A minibinder against a halobacterial DUF1802 family protein

The binder covers a loop-rich surface of its target, a DUF1802 family protein from Halobacteria. Basic side chains and a run of aspartates lie there among histidine, tyrosine and small residues. No structure or outcome here is measured; all are computed.

Target sequence: MSDAATAESEPTPALKERAGVVSALLEGAQTVLVRHPTLDPGTIDERFVLYPAYSHQNPDRYQDRYEGYYHRASTKPDAGIPIRGVADVRAEYTVSSDEVEALATQYVYTPDGLRDKYDPDDDLRVLLLRVRELESPRLIEERGSYRGCRAWIDLESDAGIDPEAATPVLDDATFAERRAAVRDALE

Starting binder, with 64 residues in three helices: MDVDREELKKLVRDARRRVKNPELRQELRELWYMVEDSDDDPEEFEELERKFEEILERIEESEQ

Backbone model:
Amino acid sequence: MSDAATAESEPTPALKERAGVVSALLEGAQTVLVRHPTLDPGTIDERFVLYPAYSHQNPDRYQDRYEGYYHRASTKPDAGIPIRGVADVRAEYTVSSDEVEALATQYVYTPDGLRDKYDPDDDLRVLLLRVRELESPRLIEERGSYRGCRAWIDLESDAGIDPEAATPVLDDATFAERRAAVRDALE
Amino acid sequence: MDVDREELKKLVRDARRRVKNPELRQELRELWYMVEDSDDDPEEFEELERKFEEILERIEESEQ
Repeated sequence: MSDAATAESEPTPALKERAGVVSALLEGAQTVLVRHPTLDPGTIDERFVLYPAYSHQNPDRYQDRYEGYYHRASTKPDAGIPIRGVADVRAEYTVSSDEVEALATQYVYTPDGLRDKYDPDDDLRVLLLRVRELESPRLIEERGSYRGCRAWIDLESDAGIDPEAATPVLDDATFAERRAAVRDALE
Repeated sequence: MDVDREELKKLVRDARRRVKNPELRQELRELWYMVEDSDDDPEEFEELERKFEEILERIEESEQ
């Protein structure tokens, strides 16, 4: 039985992330996500769909040169949620709040924008992602099971997402350079 | 309670910094991130407010 049959029968893990950040990942402007430590199950080699969340986006969190990501993604489309990509976790780091400044070279938010998103008393998880773009965006129905305060969700099998059909947004050499830069910024 | 999302985040963080009970501190930590990750669904936000109020009651009980 091919991969397609297996994908149709199983839920597809997804991460809800602010739509501007999802766009930045898909354009290769950043290759990391910063996650809070208590509700994030992500592990190395885990794969998930990038689900854009349009509520509560704050343009003041963005560096000036990246504010366009917020503006182009500030409004949820009437027709549904556009699924454009998937991510594979390739590395994981623990970062203290004192080290957040170093992440500004790897993220579209400012250091203050990152601090605003997380409690300064907490260590942060940083996920290095291999982001891949679907051949064609899939417009899926927003469902009650996808709404709420949980960032990690499972998409229903009828969403028609095939994670294997996506291709990397960065070539291997560029991704290797980004991985090295993240490691050097965090030590 | 009748506060907006940013006010709730501030109240939850302030409570977390004052409370010594580790279980209650962990619940407040998790609640803060639930509010940060939440959608603009009023029923969901109302549930988050109720959860905070329940934690505050438990804080008062533990201090008696």

Each variant carries substitutions in the binder and is compared with the parent sequence, the best design up to that point.

1. R5Y, W32Y and S38M together are expected to enhance affinity. In helix 1, Tyr5 replaces a charge repulsion with a hydrogen bond to target Arg18. In helix 2, Tyr32 stays against target Tyr118 and bonds to the target backbone at Asp116. Met38, in the loop after helix 2, rests on target Gly148 and Cys149, which serine only grazed. Any of these could contribute, and all three are carried forward.

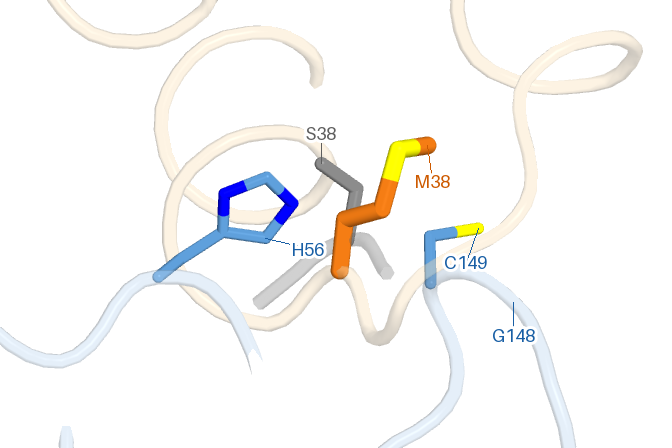
S38M near target His56, Gly148 and Cys149, with the old side chain gray, the new one orange and target residues blue. Here and below, any dashes link polar atoms that lie close in one sampled model; the text follows the consensus of the predictions, so the two can differ.

2. With E6Q, E30V and D37T, predicted binding is essentially unchanged. Gln6 removes an acidic charge near target Asp116, while Val30 in helix 2 mostly withdraws from target Thr38 and Leu39. At that helix's end, Thr37 gives up a salt bridge to target Arg35 and a hydrogen bond to His36, settling against Cys149, Arg150 and Ala151. Gains and losses may cancel, and the parent sequence stays.

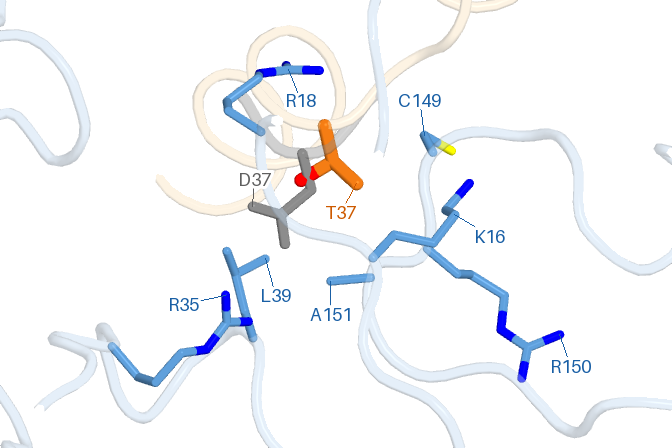
D37T with target Arg35, Cys149, Arg150 and Ala151.

3. R13K and D39E are predicted to destabilize the complex and are not kept. Arg13 in helix 1 hydrogen-bonds to the target backbone at Arg115, Asp116 and Tyr118, whereas lysine makes only glancing contact. In the loop, the longer Glu39 loses aspartate's bonds to target Ser55 and Gly148. Both substitutions preserve charge, so side-chain geometry probably matters at one or both sites.

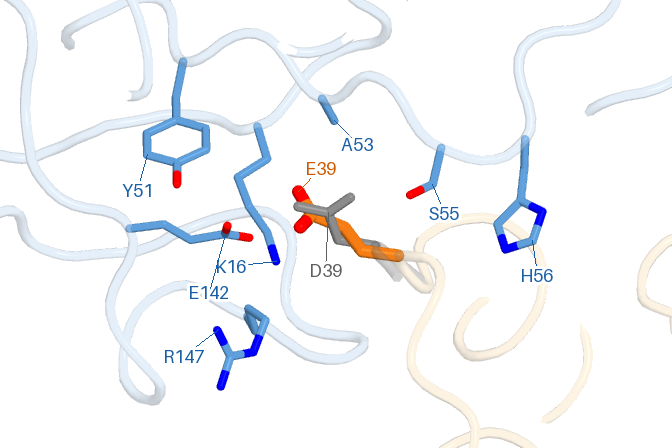
D39E with target Ala53, Ser55 and Glu142.

4. E30Y and Y33W, both in helix 2, leave the score about level. Tyr30 hardly reaches the target. Trp33 lacks tyrosine's hydrogen bonds to target Asp119 and Asp122, but keeps His36 and Tyr118 as neighbors and extends to Arg35, Pro37 and Leu124. The new packing may offset the lost bonds. Neither is adopted.

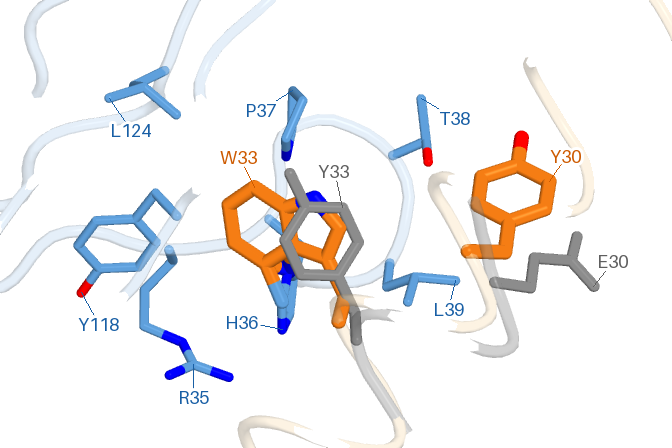
Y33W and E30Y with target His36, Pro37, Thr38 and Tyr118.

5. R29K with E30H, also in helix 2, makes no clear difference to predicted affinity. Lys29 still touches target Thr38 and Asp122, without arginine's hydrogen bond and salt bridge, and His30 leans on target Thr38 alone. Those polar links appear dispensable in this combination, and the parent sequence stands.

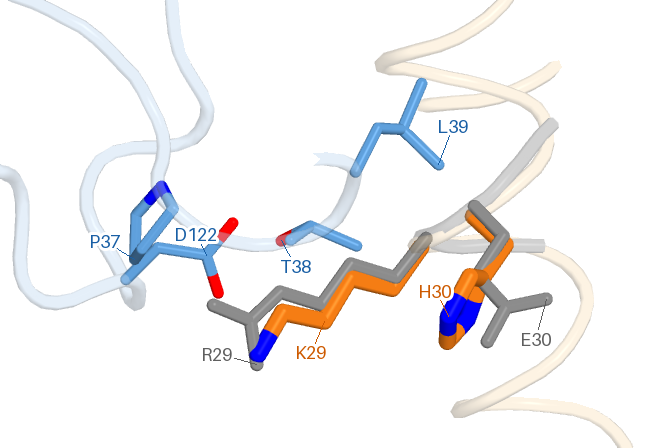
R29K and E30H with target Thr38, Leu39 and Asp122.

6. The variant carrying E30A, Y33L and D39A is inferior by the score and is dropped. Ala30 has no lasting target contact. Leu33 still sits among target His36, Thr38, Leu39 and Tyr118 but cannot make tyrosine's hydrogen bonds. Ala39 retains the backbone pairing with target Gly148 while losing the bond to Ser55. Every side chain shrinks, so the cost may be cumulative.

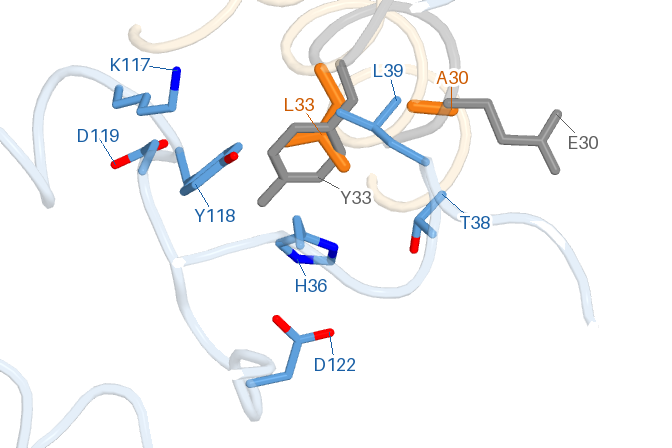
Y33L and E30A with target His36, Thr38, Leu39 and Tyr118.

7. E30N and M38G are expected to reduce affinity, and both are discarded. Asn30 keeps contact with target Thr38. Gly38 preserves the backbone hydrogen bond to target Arg18 but leaves no side chain against Gly148 and Cys149. Since several replacements at binder position 30 have been tolerated, the lost methionine packing and a more flexible loop are the likelier causes.

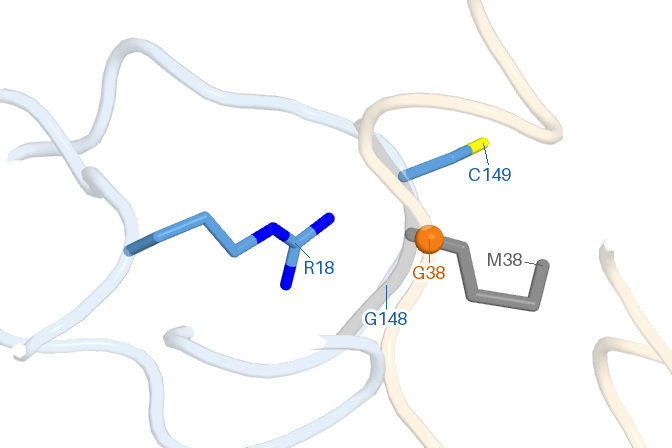
M38G with target Arg18, Gly148 and Cys149.

8. Predicted binding is reduced by M34F and E44D, so the parent sequence remains. Phe34 in helix 2 meets target Leu39 and Cys149, as methionine did. In helix 3, the shorter Asp44 shifts its hydrogen bond from the backbone of target Cys149 to that of Gly148. Such similar contacts do not explain the decline.

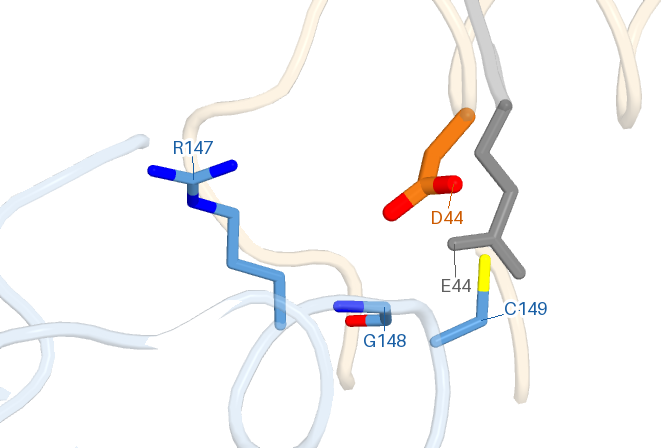
E44D with target Arg147, Gly148 and Cys149.

9. Y33F and D41E give an inferior score and are set aside. Without the hydroxyl, Phe33 loses hydrogen bonds to target Asp119 and Asp122, along with contact to Thr38. Glu41 in the loop gains a salt bridge to target Arg147, but binder Met34 and Asp37 both lose contacts. The new charge pair seems not to compensate for the looser fit along helix 2.

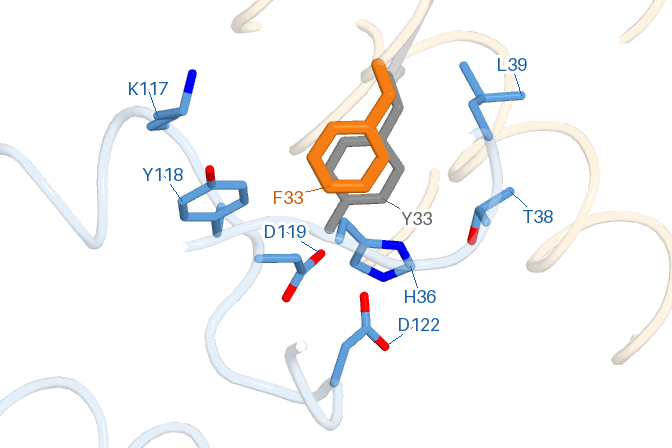
Y33F with target His36, Tyr118, Asp119 and Asp122.

10. Y33M with E44I is predicted to stabilize the complex. Met33 fits among target His36, Thr38, Leu39 and Tyr118 without tyrosine's hydrogen bonds, while binder Arg29 trades target Asp122 for His36 and the Tyr118 backbone. Ile44 lies against target Gly148, giving up glutamate's bond to Cys149. Leucine at binder position 33 had the same neighbors, so methionine's flexibility may help, though the accompanying substitutions prevent a clean comparison. Both changes enter the parent sequence.

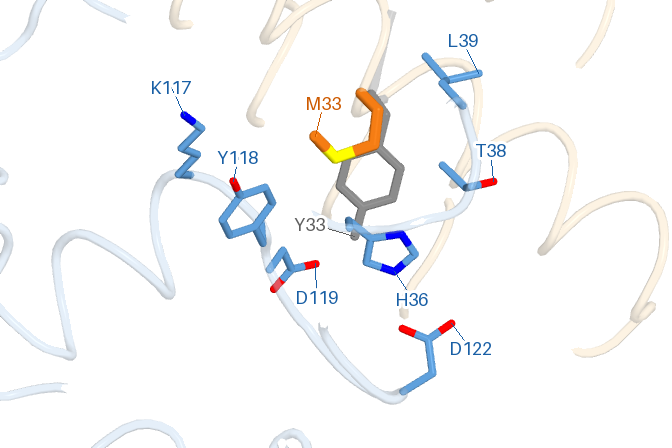
Y33M with target His36, Thr38, Leu39 and Tyr118.

11. D40L, D41L and L48V are expected to reduce affinity sharply, and none is retained. In the parent sequence, loop residue Asp40 touches target His56 and bonds through its backbone to Ser55, Asp41 pairs with target Arg147, and Leu48 in helix 3 contacts target Cys149. The variant cannot be placed reliably on the target. Two leucines plausibly suit this polar patch poorly.

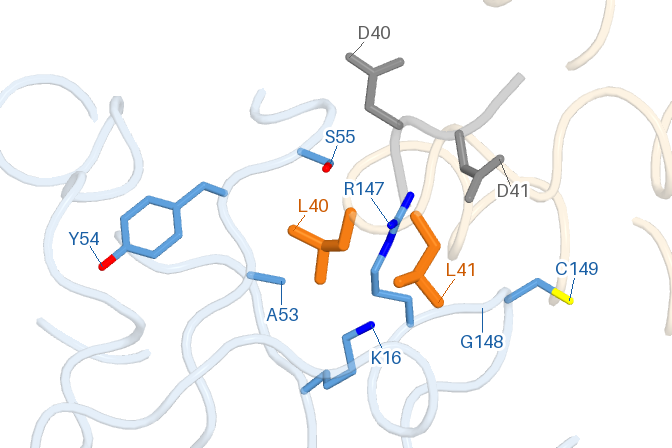
D40L and D41L near target Ser55 and Arg147, with the variant overlaid on the parent's pose.

12. R13Y, R29Y and D37P are far inferior by the score and are rejected. The binding mode becomes uncertain, so only the old contacts are informative. Binder Arg13 lay against target Asp119, and Arg29 linked target His36, Tyr118, Asp119 and Asp121. Tyrosines remove positive charge facing this acidic loop, and proline may distort the end of helix 2, where Asp37 itself contributed little contact.

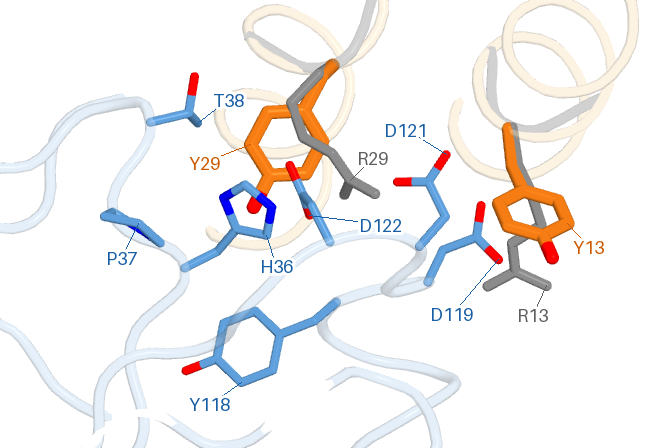
R29Y and R13Y near target His36, Asp119 and Asp121, with the variant superimposed on the parent's pose.

13. For E30S, Y32H and D40W, predicted binding is greatly reduced, and the parent sequence is kept. No dependable arrangement emerges. Ser30 may fall short of target Leu39, and His32 may miss tyrosine's bond to the target Asp116 backbone. Tryptophan replaces the small, charged Asp40 beside target Ser55 and His56, and could crowd the loop.

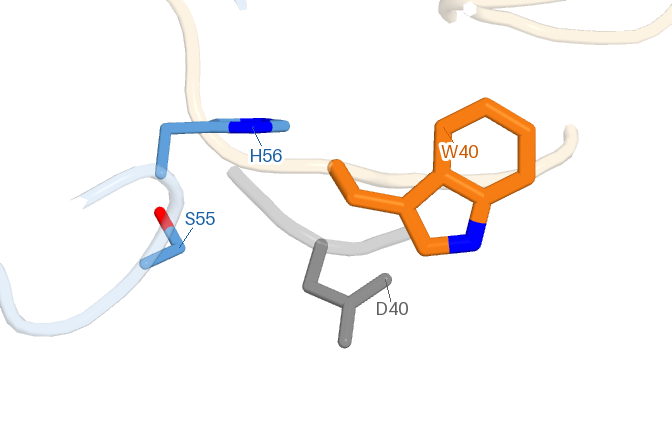
D40W with target Ser55 and His56.

14. Y5P and I44K are predicted to destabilize the complex and go no further. Pro5 still contacts target His56, but proline can disturb helix 1. Lys44 leaves target Gly148 and merely brushes Cys149. Its positive charge may also be unwelcome near target Arg147 and Arg150.

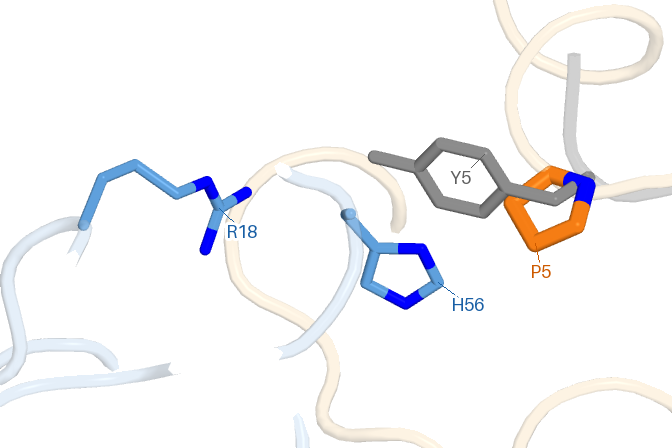
Y5P with target Arg18 and His56.

15. A large drop in predicted affinity follows D37G, D40K and L48R, which are not adopted. The model finds no trustworthy placement. Glycine may loosen the end of helix 2, Lys40 reverses the charge beside target His56, and Arg48 puts a charge where leucine met target Cys149. As in variants 11 and 13, binder Asp40 is lost, though never alone.

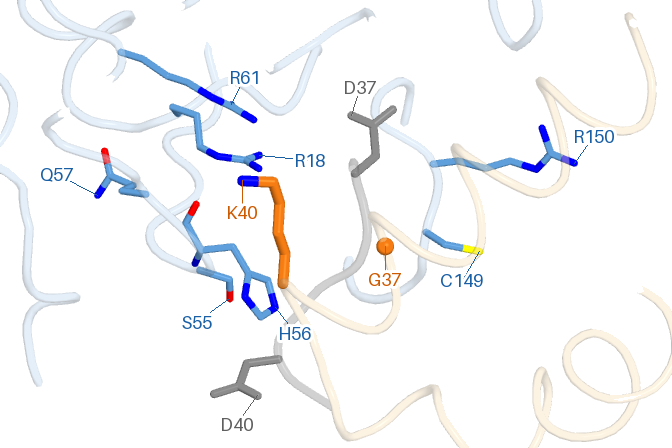
D40K and D37G near target Arg18, Ser55 and His56, with the variant laid over the parent's pose.

The best design is variant 10, carrying R5Y, W32Y, Y33M, S38M and E44I. It is far superior to the start by the score, and its interface is predicted with confidence.

Final sequence: MDVDYEELKKLVRDARRRVKNPELRQELRELYMMVEDMDDDPEIFEELERKFEEILERIEESEQ

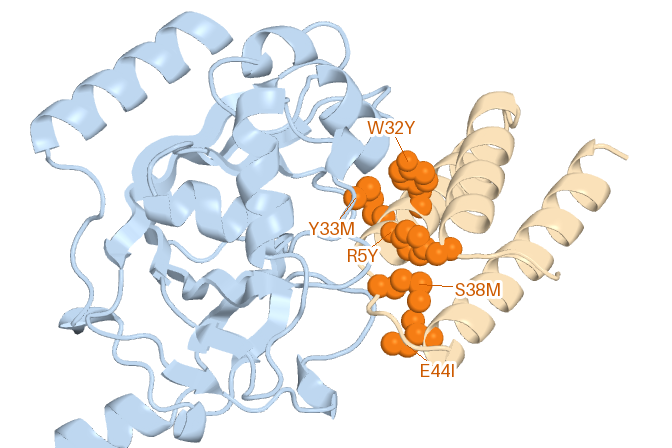
The final complex, with the target pale blue, the binder pale orange and side chains that differ from the start as orange spheres.

The predictions favor a binder with nonpolar contacts at the center and complementary charges around them, although no substitution was tested alone. On helix 2, they favor Tyr32 against target Tyr118 and the flexible Met33 between target His36, Leu39 and Tyr118. Binder Met34, Met38, Ile44 and Leu48 supply hydrophobic cover around target Gly148 and Cys149, and Tyr5 offers an uncharged ring to target His56.

Facing target Asp119 and Asp121, the model favors basic side chains, including Arg13 and Arg29. Facing target Lys16, Arg18, Arg61 and Arg147, it favors acidic ones: Glu36 and the loop's Asp39, Asp40 and Asp41. Binder position 30 appears fairly tolerant. The changes to avoid, judging from the lower-scoring combinations, are replacing Asp39 or Asp40, removing the arginines, adding positive charge at positions 44 or 48, and putting proline or glycine into the helices or at position 38.